The target is a bacterial mechanosensitive ion channel MscS C-terminal domain-containing protein.

Target sequence: MSLLIPIGVSYDSDPDRVEKILVQEAQKAAGEIAGFLKEPPPFVRFIPGFGDSSLNFTLICQIAEYVDQYLVQHELRKRIFKRFKEEGIEIPFPIRTVYLKQAKEQI

Starting nanobody binder, numbered sequentially like the target: QVQLQESGGGLVQAGGSLRLSCAASGSIVSNNIMGWYRQAPGKQRELVAVIIIEEINYADSVKGRFTISRDNAKNTVYLQMDSLRPEDTAVYYCNAIDINRGGVEYWGQGTQVTVSS

Predicted structure:
């Protein structure tokens, strides 16, 4: 089951650096957070890209069950926020919507 | 392997319209990330429009003029381009990202759009 997490950062950020950090944190978390699957590995795309006030990325994660989205999103956002603070990357507001898709609907 | 095939490009006068189509050989258009990109001579490929599951986004340069849509039954994504400008001249590419297979990307061969003044 796929979990899509929108992440926005300030326009003075380097998109390549942001992508690298997001991938690193997500791959590390996949080994540590219950319900966060290692396979397929999490990945990041600079999509939708340039927004009104932010550079916008989509982080794609695989989770075991529907209910795992709450723990995974909660823990992963905290790790990302901490890492962005350490790296001097600003997160502008507003709040983002999270999307889910079930992988097993193929029968 | 999914194959993407663009069509509908051509030569058009400024202020005119074109509709691009991207037909997929497999069931990928629904529930994935589908996008249109363009590359003008001497420039990097840039995102024009994208569907992220149910959410649609456009590059600022095309907002209000271009419309991305999809037909899941036909496995096809469209780009309606209205009020075309010479700056829209580029090769237009269809892209699909399979979110359930680690983000495997598929690209079409591209279709040329030329807007004359």
């Amino acid at each position: 089951m796929s979990l899509l997490i929108p992440i926005g950062v300030s326009y003075d950020s380097d998109p390549d650096r942001v992508e690298k950090i997001l991938v690193q944190e997500a791959q590390k978390a996949a080994g540590e957070i219950a319900g966060f699957l290692k396979e397929p590995p999490p990945f990041v795309r600079f999509i939708p890209g340039f927004g009104d006030s932010s550079l916008n990325f989509t982080l794609i994660c695989q989770i075991a069950e529907y209910v795992d989205q709450y723990l995974v999103q909660h823990e992963l956002r905290k790790r990302i926020f901490k890492r962005f603070k350490e790296e001097g990357i600003e997160i502008p507001f507003p709040i983002r919507t999270v999307y889910l898709k079930q992988a097993k609907e193929q029968i | 392997q999914v194959q993407l095939q663009e069509s509908g490009g051509g030569l058009v006068q400024a202020g005119g319209s074109l509709r691009l189509s991207c037909a997929a050989s497999g069931s990928i258009v629904s529930n994935n990330i589908m996008g249109w990109y363009r590359q003008a001579p001497g420039k990097q490929r840039e995102l024009v429009a994208v569907i992220i599951i149910e959410e649609i986004n456009y590059a600022d340069s095309v907002k209000g003029r271009f419309t991305i849509s999809r037909d899941n039954a036909k496995n096809t994504v469209y780009l309606q381009m209205d009020s075309l400008r010479p700056e829209d001249t580029a090769v237009y590419y269809c892209n699909a990202i399979d979110i359930n297979r680690g983000g495997v990307e598929y690209w079409g061969q591209g279709t040329q759009v030329t807007v004359s003044s």

All structures and binding changes here are computed predictions, unconfirmed by experiment.

Q: Binder Ile33 (CDR1) rests on target Ile47, and binder Ile52 (CDR2) on target Ile47 and Pro48. What do p.Ile33Glu and p.Ile52Val do?

A: The calculation strongly disfavors them and finds no reliable binding arrangement. Adding charge and trimming a side chain could each spoil this hydrophobic contact.

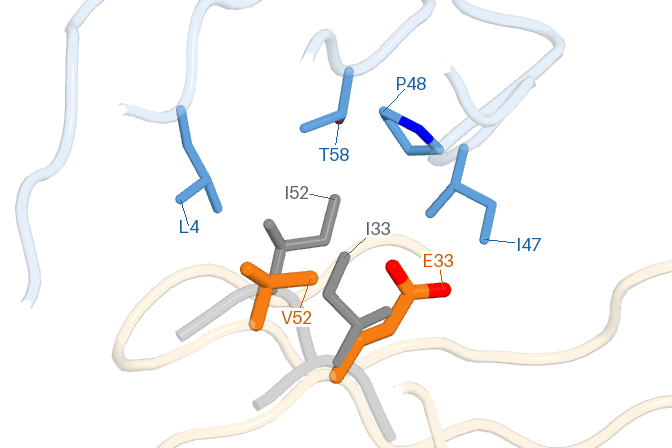
p.Ile52Val and p.Ile33Glu overlaid on the baseline pose near target Ile47 and Pro48, with old side chains gray, new ones orange and target residues blue. Each close-up shows one of several predicted models, with close polar atoms joined by dashes; the discussion ignores those that don't recur across predictions.

Q: Binder Ile99 (CDR3) lies against target Ser2 and Ile60, its backbone hydrogen-bonded to target Gln62; binder Glu54 has no consistent contact. What about p.Glu54Asp with p.Ile99Tyr?

A: The mutant scores far below the baseline and cannot be placed confidently. Tyrosine's ring may be too bulky here.

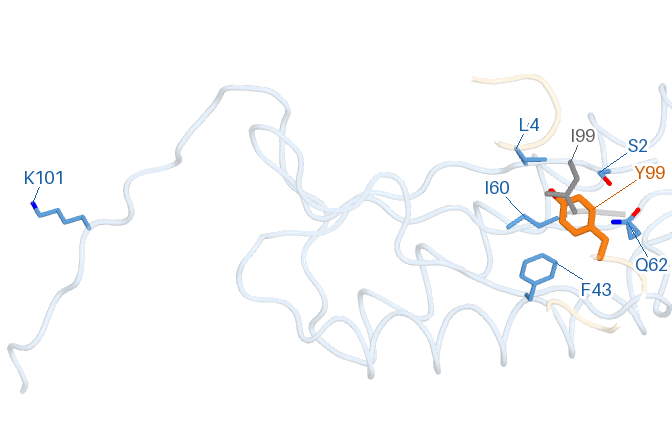
p.Ile99Tyr near target Ser2, Ile60 and Gln62.

Q: Binder Ile53 touches target Leu4, and binder Asn100 hydrogen-bonds to target Ser2. How do p.Ile53Glu and p.Asn100Gln fare?

A: They are predicted to improve binding, and both enter the baseline. Glu53 still meets target Leu4, while Gln100 only grazes target Ser2, Pro40 and Gln62. These contacts do not explain the gain.

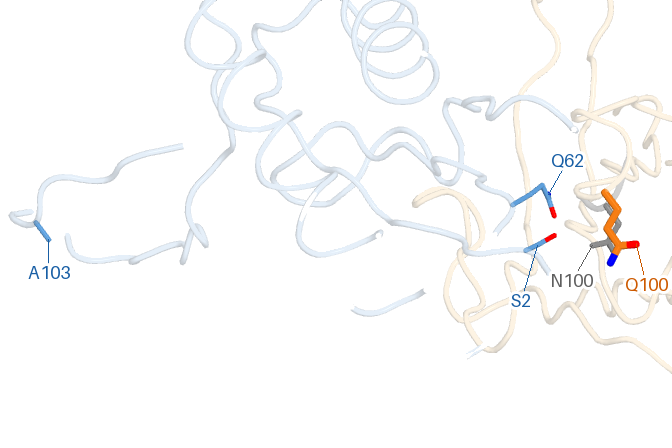
p.Asn100Gln near target Ser2 and Gln62.

Q: Binder Ile52 now sits on target Ile47, and binder Gly102 brushes target Pro40, Phe43 and Arg45. What follows from p.Ile52Ser and p.Gly102Lys?

A: The pair badly underperforms in silico, with no dependable placement. Serine gives up hydrophobic surface, and lysine may be crowded or repelled by target Arg45.

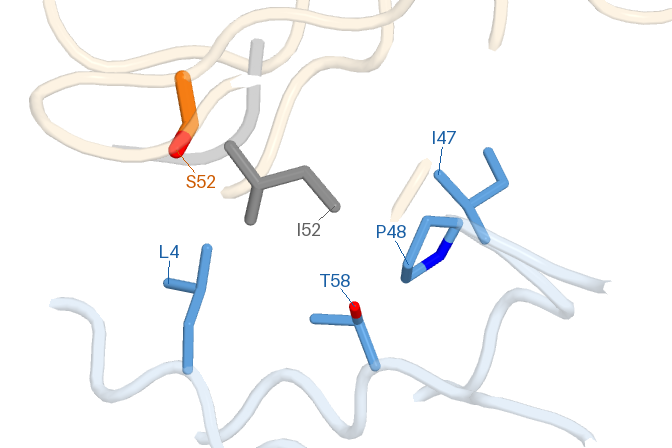
p.Ile52Ser overlaid on the baseline pose near target Ile47 and Pro48.

Q: Binder Ile97 covers target Phe43 and Arg45, and binder Gly103 makes a backbone hydrogen bond to that arginine. What of p.Ile97Thr with p.Gly103Pro?

A: Predicted binding is severely impaired, and the complex is uncertain. Threonine offers less nonpolar surface, while proline restricts the backbone and lacks an amide hydrogen; either could matter.

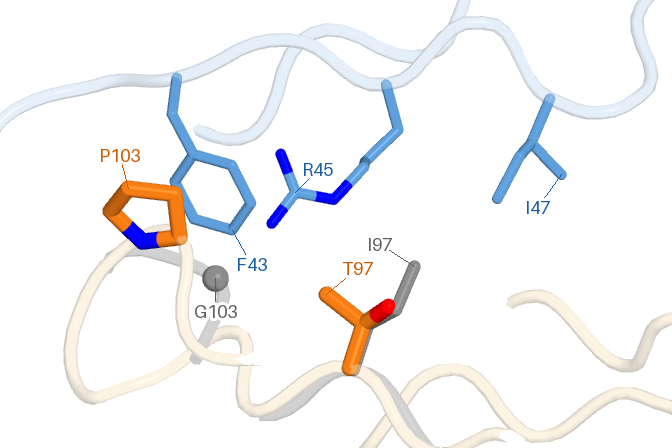
p.Ile97Thr and p.Gly103Pro near target Phe43 and Arg45.

Q: Binder Glu53 contacts target Leu4. Binder Ile99 contacts target Ser2, Phe43 and Ile60, with its backbone bond to target Gln62. What happens with p.Glu53Gly and p.Ile99Leu?

A: The calculation favors this mutant, making it the baseline. Leu99 keeps the backbone bond and trades target Phe43 for Leu4, which Gly53 now scarcely reaches. Binder Gln100 gains a hydrogen bond to target Gln62, though binder Val50 leaves target Pro48. Leucine, branching farther from the backbone, may fit better, but the credit cannot be divided.

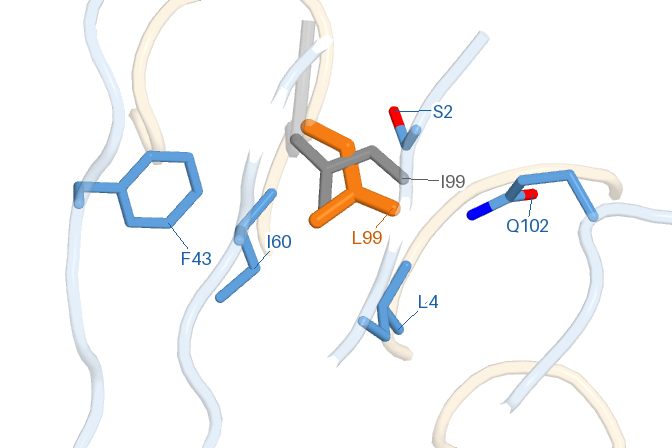
p.Ile99Leu near target Ser2, Leu4 and Ile60, with the old binder overlaid on the new pose.

Q: Binder Leu99 nestles against target Ser2, Leu4 and Ile60, and binder Gly103 bonds to target Arg45. How do p.Leu99Pro and p.Gly103Ala compare?

A: They score below the baseline. Both backbone bonds survive, Ala103 meets target Phe43, and binder Val50 regains target Pro48. But Pro99 loses target Leu4 and Ile60, and binder Gln100 loses hydrogen bonds to target Ser2 and Gln62, which probably outweighs the gains.

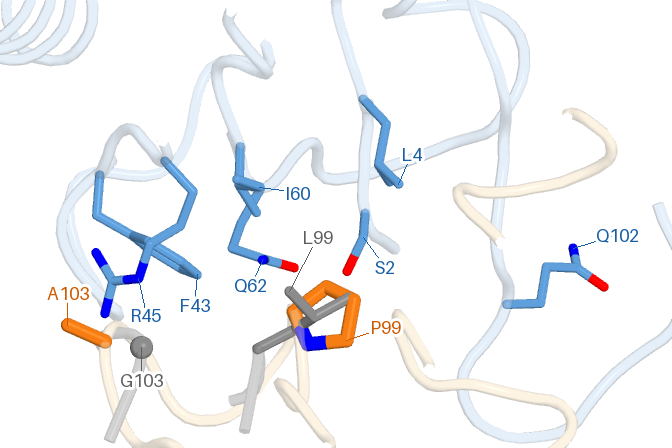
p.Leu99Pro and p.Gly103Ala near target Ser2, Phe43, Arg45 and Ile60.

Q: Binder Ile52 spans target Ile47 and Pro48, while binder Gly53 skims target Leu4 and Leu100. What comes of p.Ile52Phe with p.Gly53Leu?

A: They are predicted to be highly deleterious, leaving no trustworthy arrangement. Both are hydrophobic, so shape or bulk is the likelier problem.

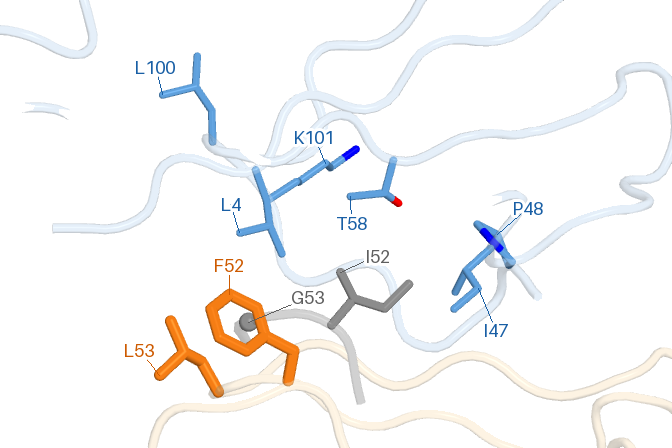
p.Ile52Phe and p.Gly53Leu near target Leu4, Ile47 and Pro48.

Q: Binder Glu54 now grazes target Lys101, and binder Leu99 meets target Ser2, Leu4 and Ile60. What do p.Glu54Asp and p.Leu99Tyr give on this baseline?

A: The mutant scores far lower, again without a settled position. An oversized ring remains plausible, but Tyr99 has appeared only alongside Asp54.

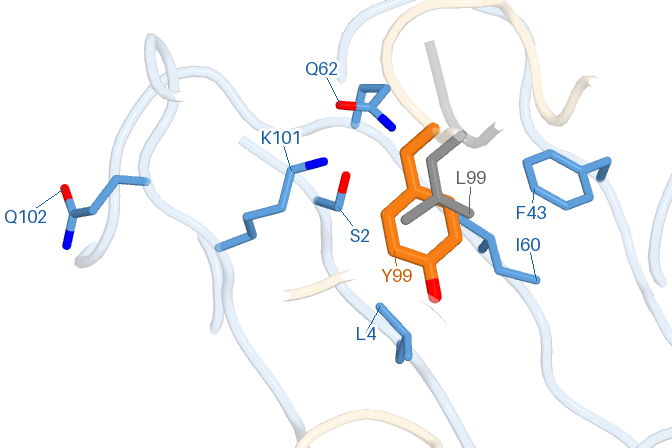
p.Leu99Tyr near target Ser2, Leu4 and Ile60.

Q: Beside binder Leu99 on target Ser2, Leu4 and Ile60, binder Gln100 hydrogen-bonds to target Ser2 and Gln62. What if both shorten, through p.Leu99Val and p.Gln100Asn?

A: The calculation disfavors the pair. Val99 keeps leucine's partners and adds a backbone bond to target Ser2, but Asn100 bonds only to that serine. Glutamine's extra methylene may be needed to reach target Gln62.

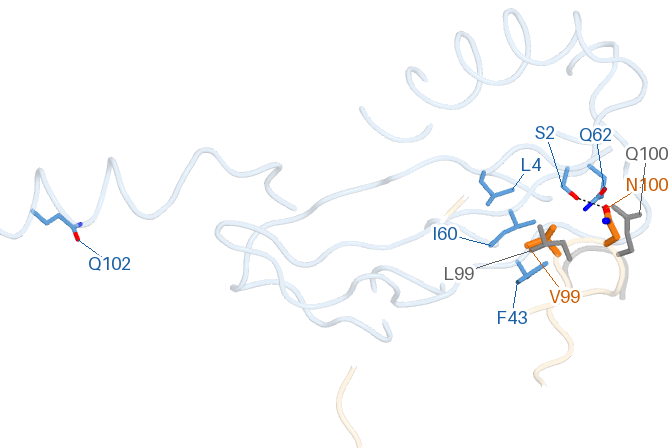
p.Leu99Val and p.Gln100Asn near target Ser2, Ile60 and Gln62.

Q: Binder Ile52 leans on target Ile47 and Pro48, and binder Val104 has no regular partner. How do p.Ile52Tyr and p.Val104Ala behave?

A: They are predicted to impair binding greatly, and placement is unreliable. Since position 52 makes the contacts, its new ring is the likelier cause.

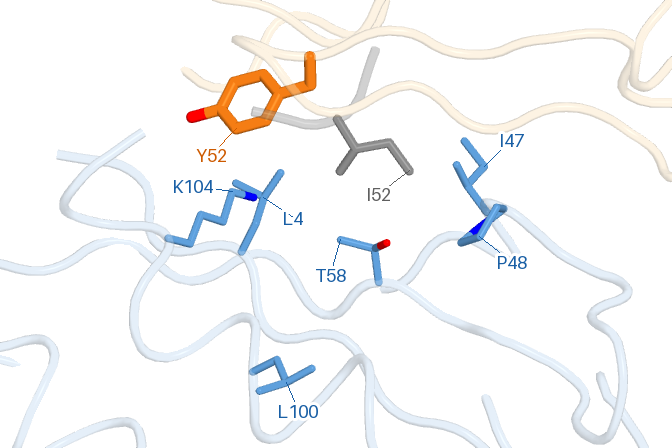
p.Ile52Tyr near target Ile47 and Pro48.

Q: Binder Val50 touches target Ile47, and binder Ile97 lies over target Phe43 and Arg45. What results from p.Val50Ala and p.Ile97Glu?

A: The mutant falls far below the baseline's score. Glu97 forms a salt bridge with target Arg45 but leaves Phe43, and Ala50 hardly reaches target Ile47. The binder shifts, rearranging contacts around target Leu4. A salt bridge apparently cannot repay the lost hydrophobic packing.

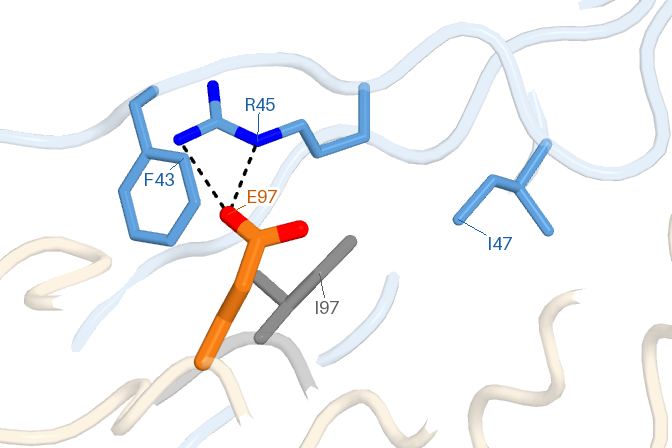
p.Ile97Glu near target Phe43 and Arg45.

Q: With binder Val50 on target Ile47 and binder Glu55 against target Val98, what do p.Val50Gly and p.Glu55Val bring?

A: They are strongly disfavored by the calculation, which yields no credible arrangement. Glycine may strip cover from target Ile47, as alanine did, though Val55 could contribute.

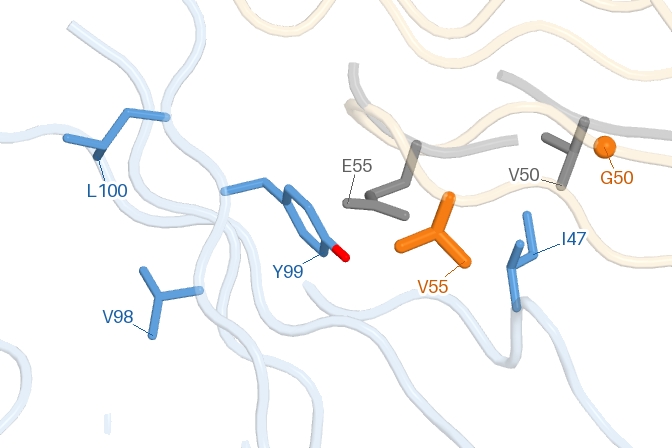
p.Glu55Val and p.Val50Gly near target Ile47 and Val98.

Q: Binder Glu55 meets target Val98, and binder Gln100 links target Ser2 and Gln62. What about p.Glu55Tyr with p.Gln100Arg?

A: This mutant underperforms in silico. Tyr55 finds no lasting contact, and Arg100 merely brushes target Ser2 and Pro40. Losing both of glutamine's hydrogen bonds is a plausible cost.

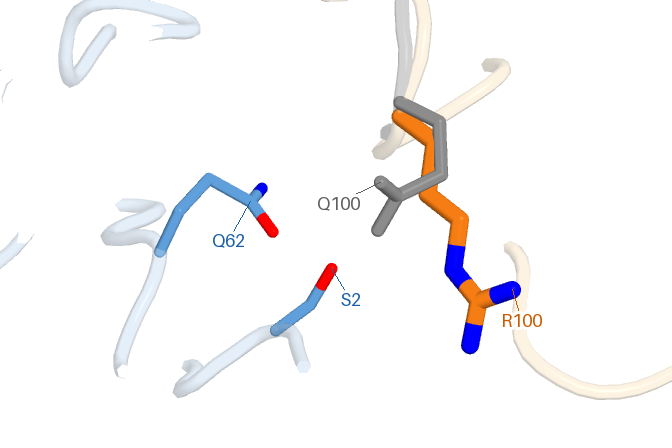
p.Gln100Arg near target Ser2 and Gln62.

Q: Binder Ile52 and Asn57 both contact target Pro48, the former also touching target Ile47. How do p.Ile52Pro and p.Asn57Ile fare?

A: The predicted effect is severely deleterious, with no clear binding position. Proline may distort the CDR2 backbone, and branched isoleucine may fit poorly where asparagine sat.

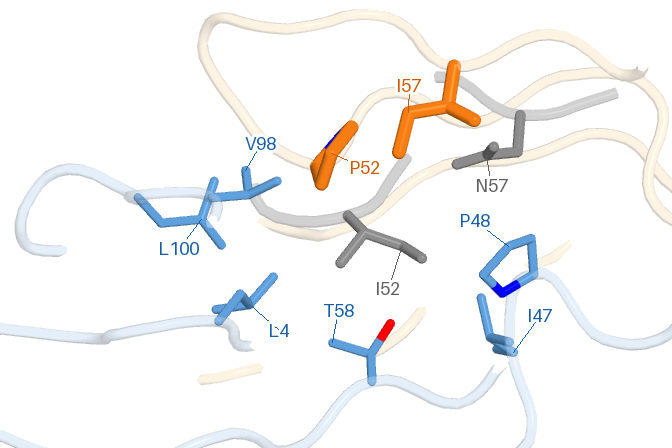
p.Ile52Pro and p.Asn57Ile near target Ile47 and Pro48.

Q: Binder Ile52 sits on target Ile47 and Pro48, and binder Glu55 on target Val98. What happens when p.Ile52Tyr and p.Glu55Tyr combine?

A: The result scores far below the baseline and cannot be placed reliably. Tyr55 earlier accompanied a milder loss, whereas both Tyr52 mutants fall steeply, which points toward position 52.

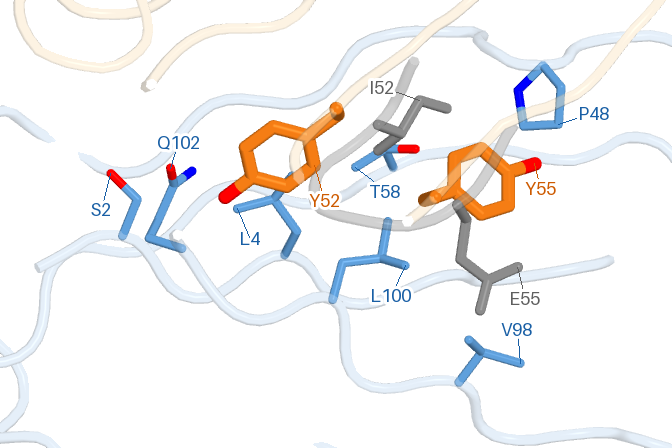
p.Ile52Tyr and p.Glu55Tyr overlaid on the baseline pose near target Pro48 and Val98.

Q: Binder Asp98 has no stable contact, and binder Gly102 skims target Pro40, Phe43 and Arg45. What do p.Asp98Met and p.Gly102Ala do?

A: The mutant outperforms the baseline in silico and replaces it. Ala102 settles on target Pro41 and Met98 grazes target Phe43, while binder Ile33 loses touch with target Leu4. The added methyl may fill a small space, or removing aspartate's charge may help.

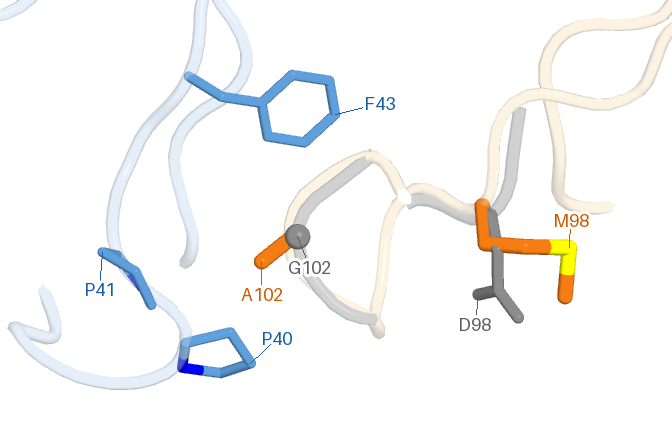
p.Gly102Ala and p.Asp98Met near target Pro40, Pro41 and Phe43.

Q: Binder Asn57 rests on target Pro48, and binder Ala102 on target Pro41. What follows from p.Asn57Leu and p.Ala102Val?

A: Predicted binding is greatly impaired, and no convincing complex emerges. Position 102 may lack room beyond a methyl, consistent with the lysine mutant, but both hydrophobic replacements of Asn57 also accompany large losses.

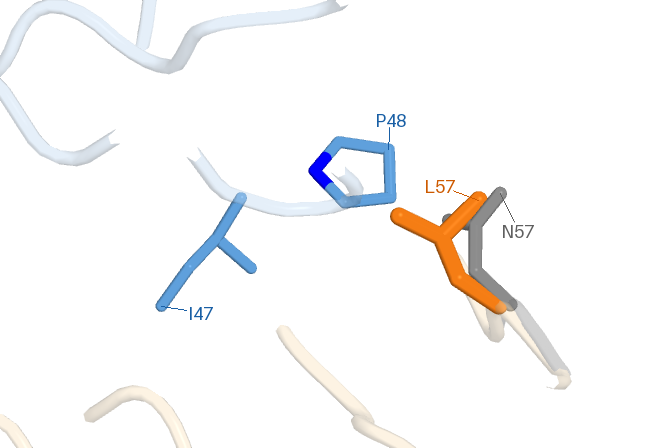
p.Asn57Leu overlaid on the baseline pose near target Ile47 and Pro48.

Q: Binder Gly53 brushes target Leu4, and binder Leu99 contacts target Ser2, Leu4 and Ile60. How do p.Gly53Gln and p.Leu99Met compare?

A: They are predicted to be deleterious. Gln53 has no consistent partner, and Met99 keeps the backbone bond to target Gln62 but loses Ile60. The binder shifts, and its Ile52 leaves target Pro48. Unbranched methionine may fill the site less well than leucine.

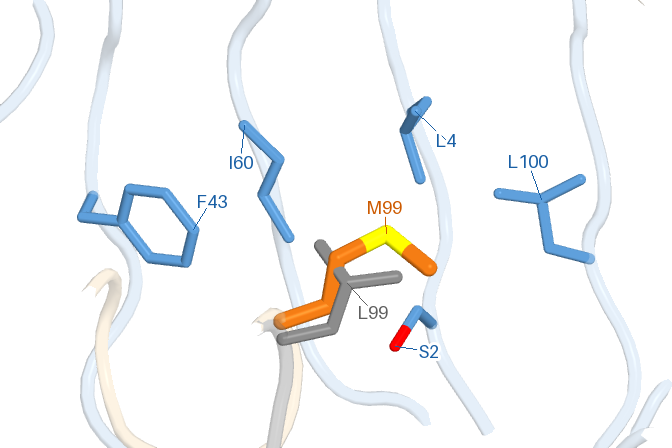
p.Leu99Met near target Ser2, Leu4 and Ile60, with the old binder overlaid on the new pose.

The best design carries p.Ile53Gly, p.Asp98Met, p.Ile99Leu, p.Asn100Gln and p.Gly102Ala. It scores far above the start, with moderate confidence in its predicted interface.

Final sequence: QVQLQESGGGLVQAGGSLRLSCAASGSIVSNNIMGWYRQAPGKQRELVAVIIGEEINYADSVKGRFTISRDNAKNTVYLQMDSLRPEDTAVYYCNAIMLQRAGVEYWGQGTQVTVSS

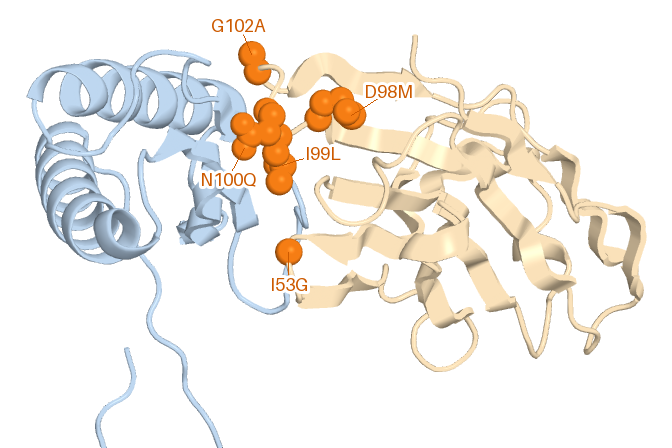
The final complex, with the target pale blue, the binder pale orange and side chains that differ from the start as orange spheres.

Because substitutions came in pairs, each position's preference is an inference. In CDR3, the predictions favor binder Leu99 against target Ser2, Leu4 and Ile60, with a backbone bond to target Gln62, and a Gln100 amide long enough to reach both target Ser2 and Gln62. They favor hydrophobic binder Ile97 over target Phe43 and Arg45, and small Ala102 on target Pro41. Binder Gly103 holds target Arg45 through its backbone, and binder Glu105, never varied, adds a salt bridge.

Around target Ile47 and Pro48, the predictions favor keeping binder Val50, Asn57 and especially Ile52, supported by framework Leu47, with glycine at nearby position 53. Binder Asp60 remains close to like-charged target Asp52, an untested possible repulsion. The calculations argue against aromatic rings at binder positions 52 and 99, prolines at the contacts tested, larger side chains at 102, and shrinking or charging the hydrophobic contacts, even to gain a salt bridge.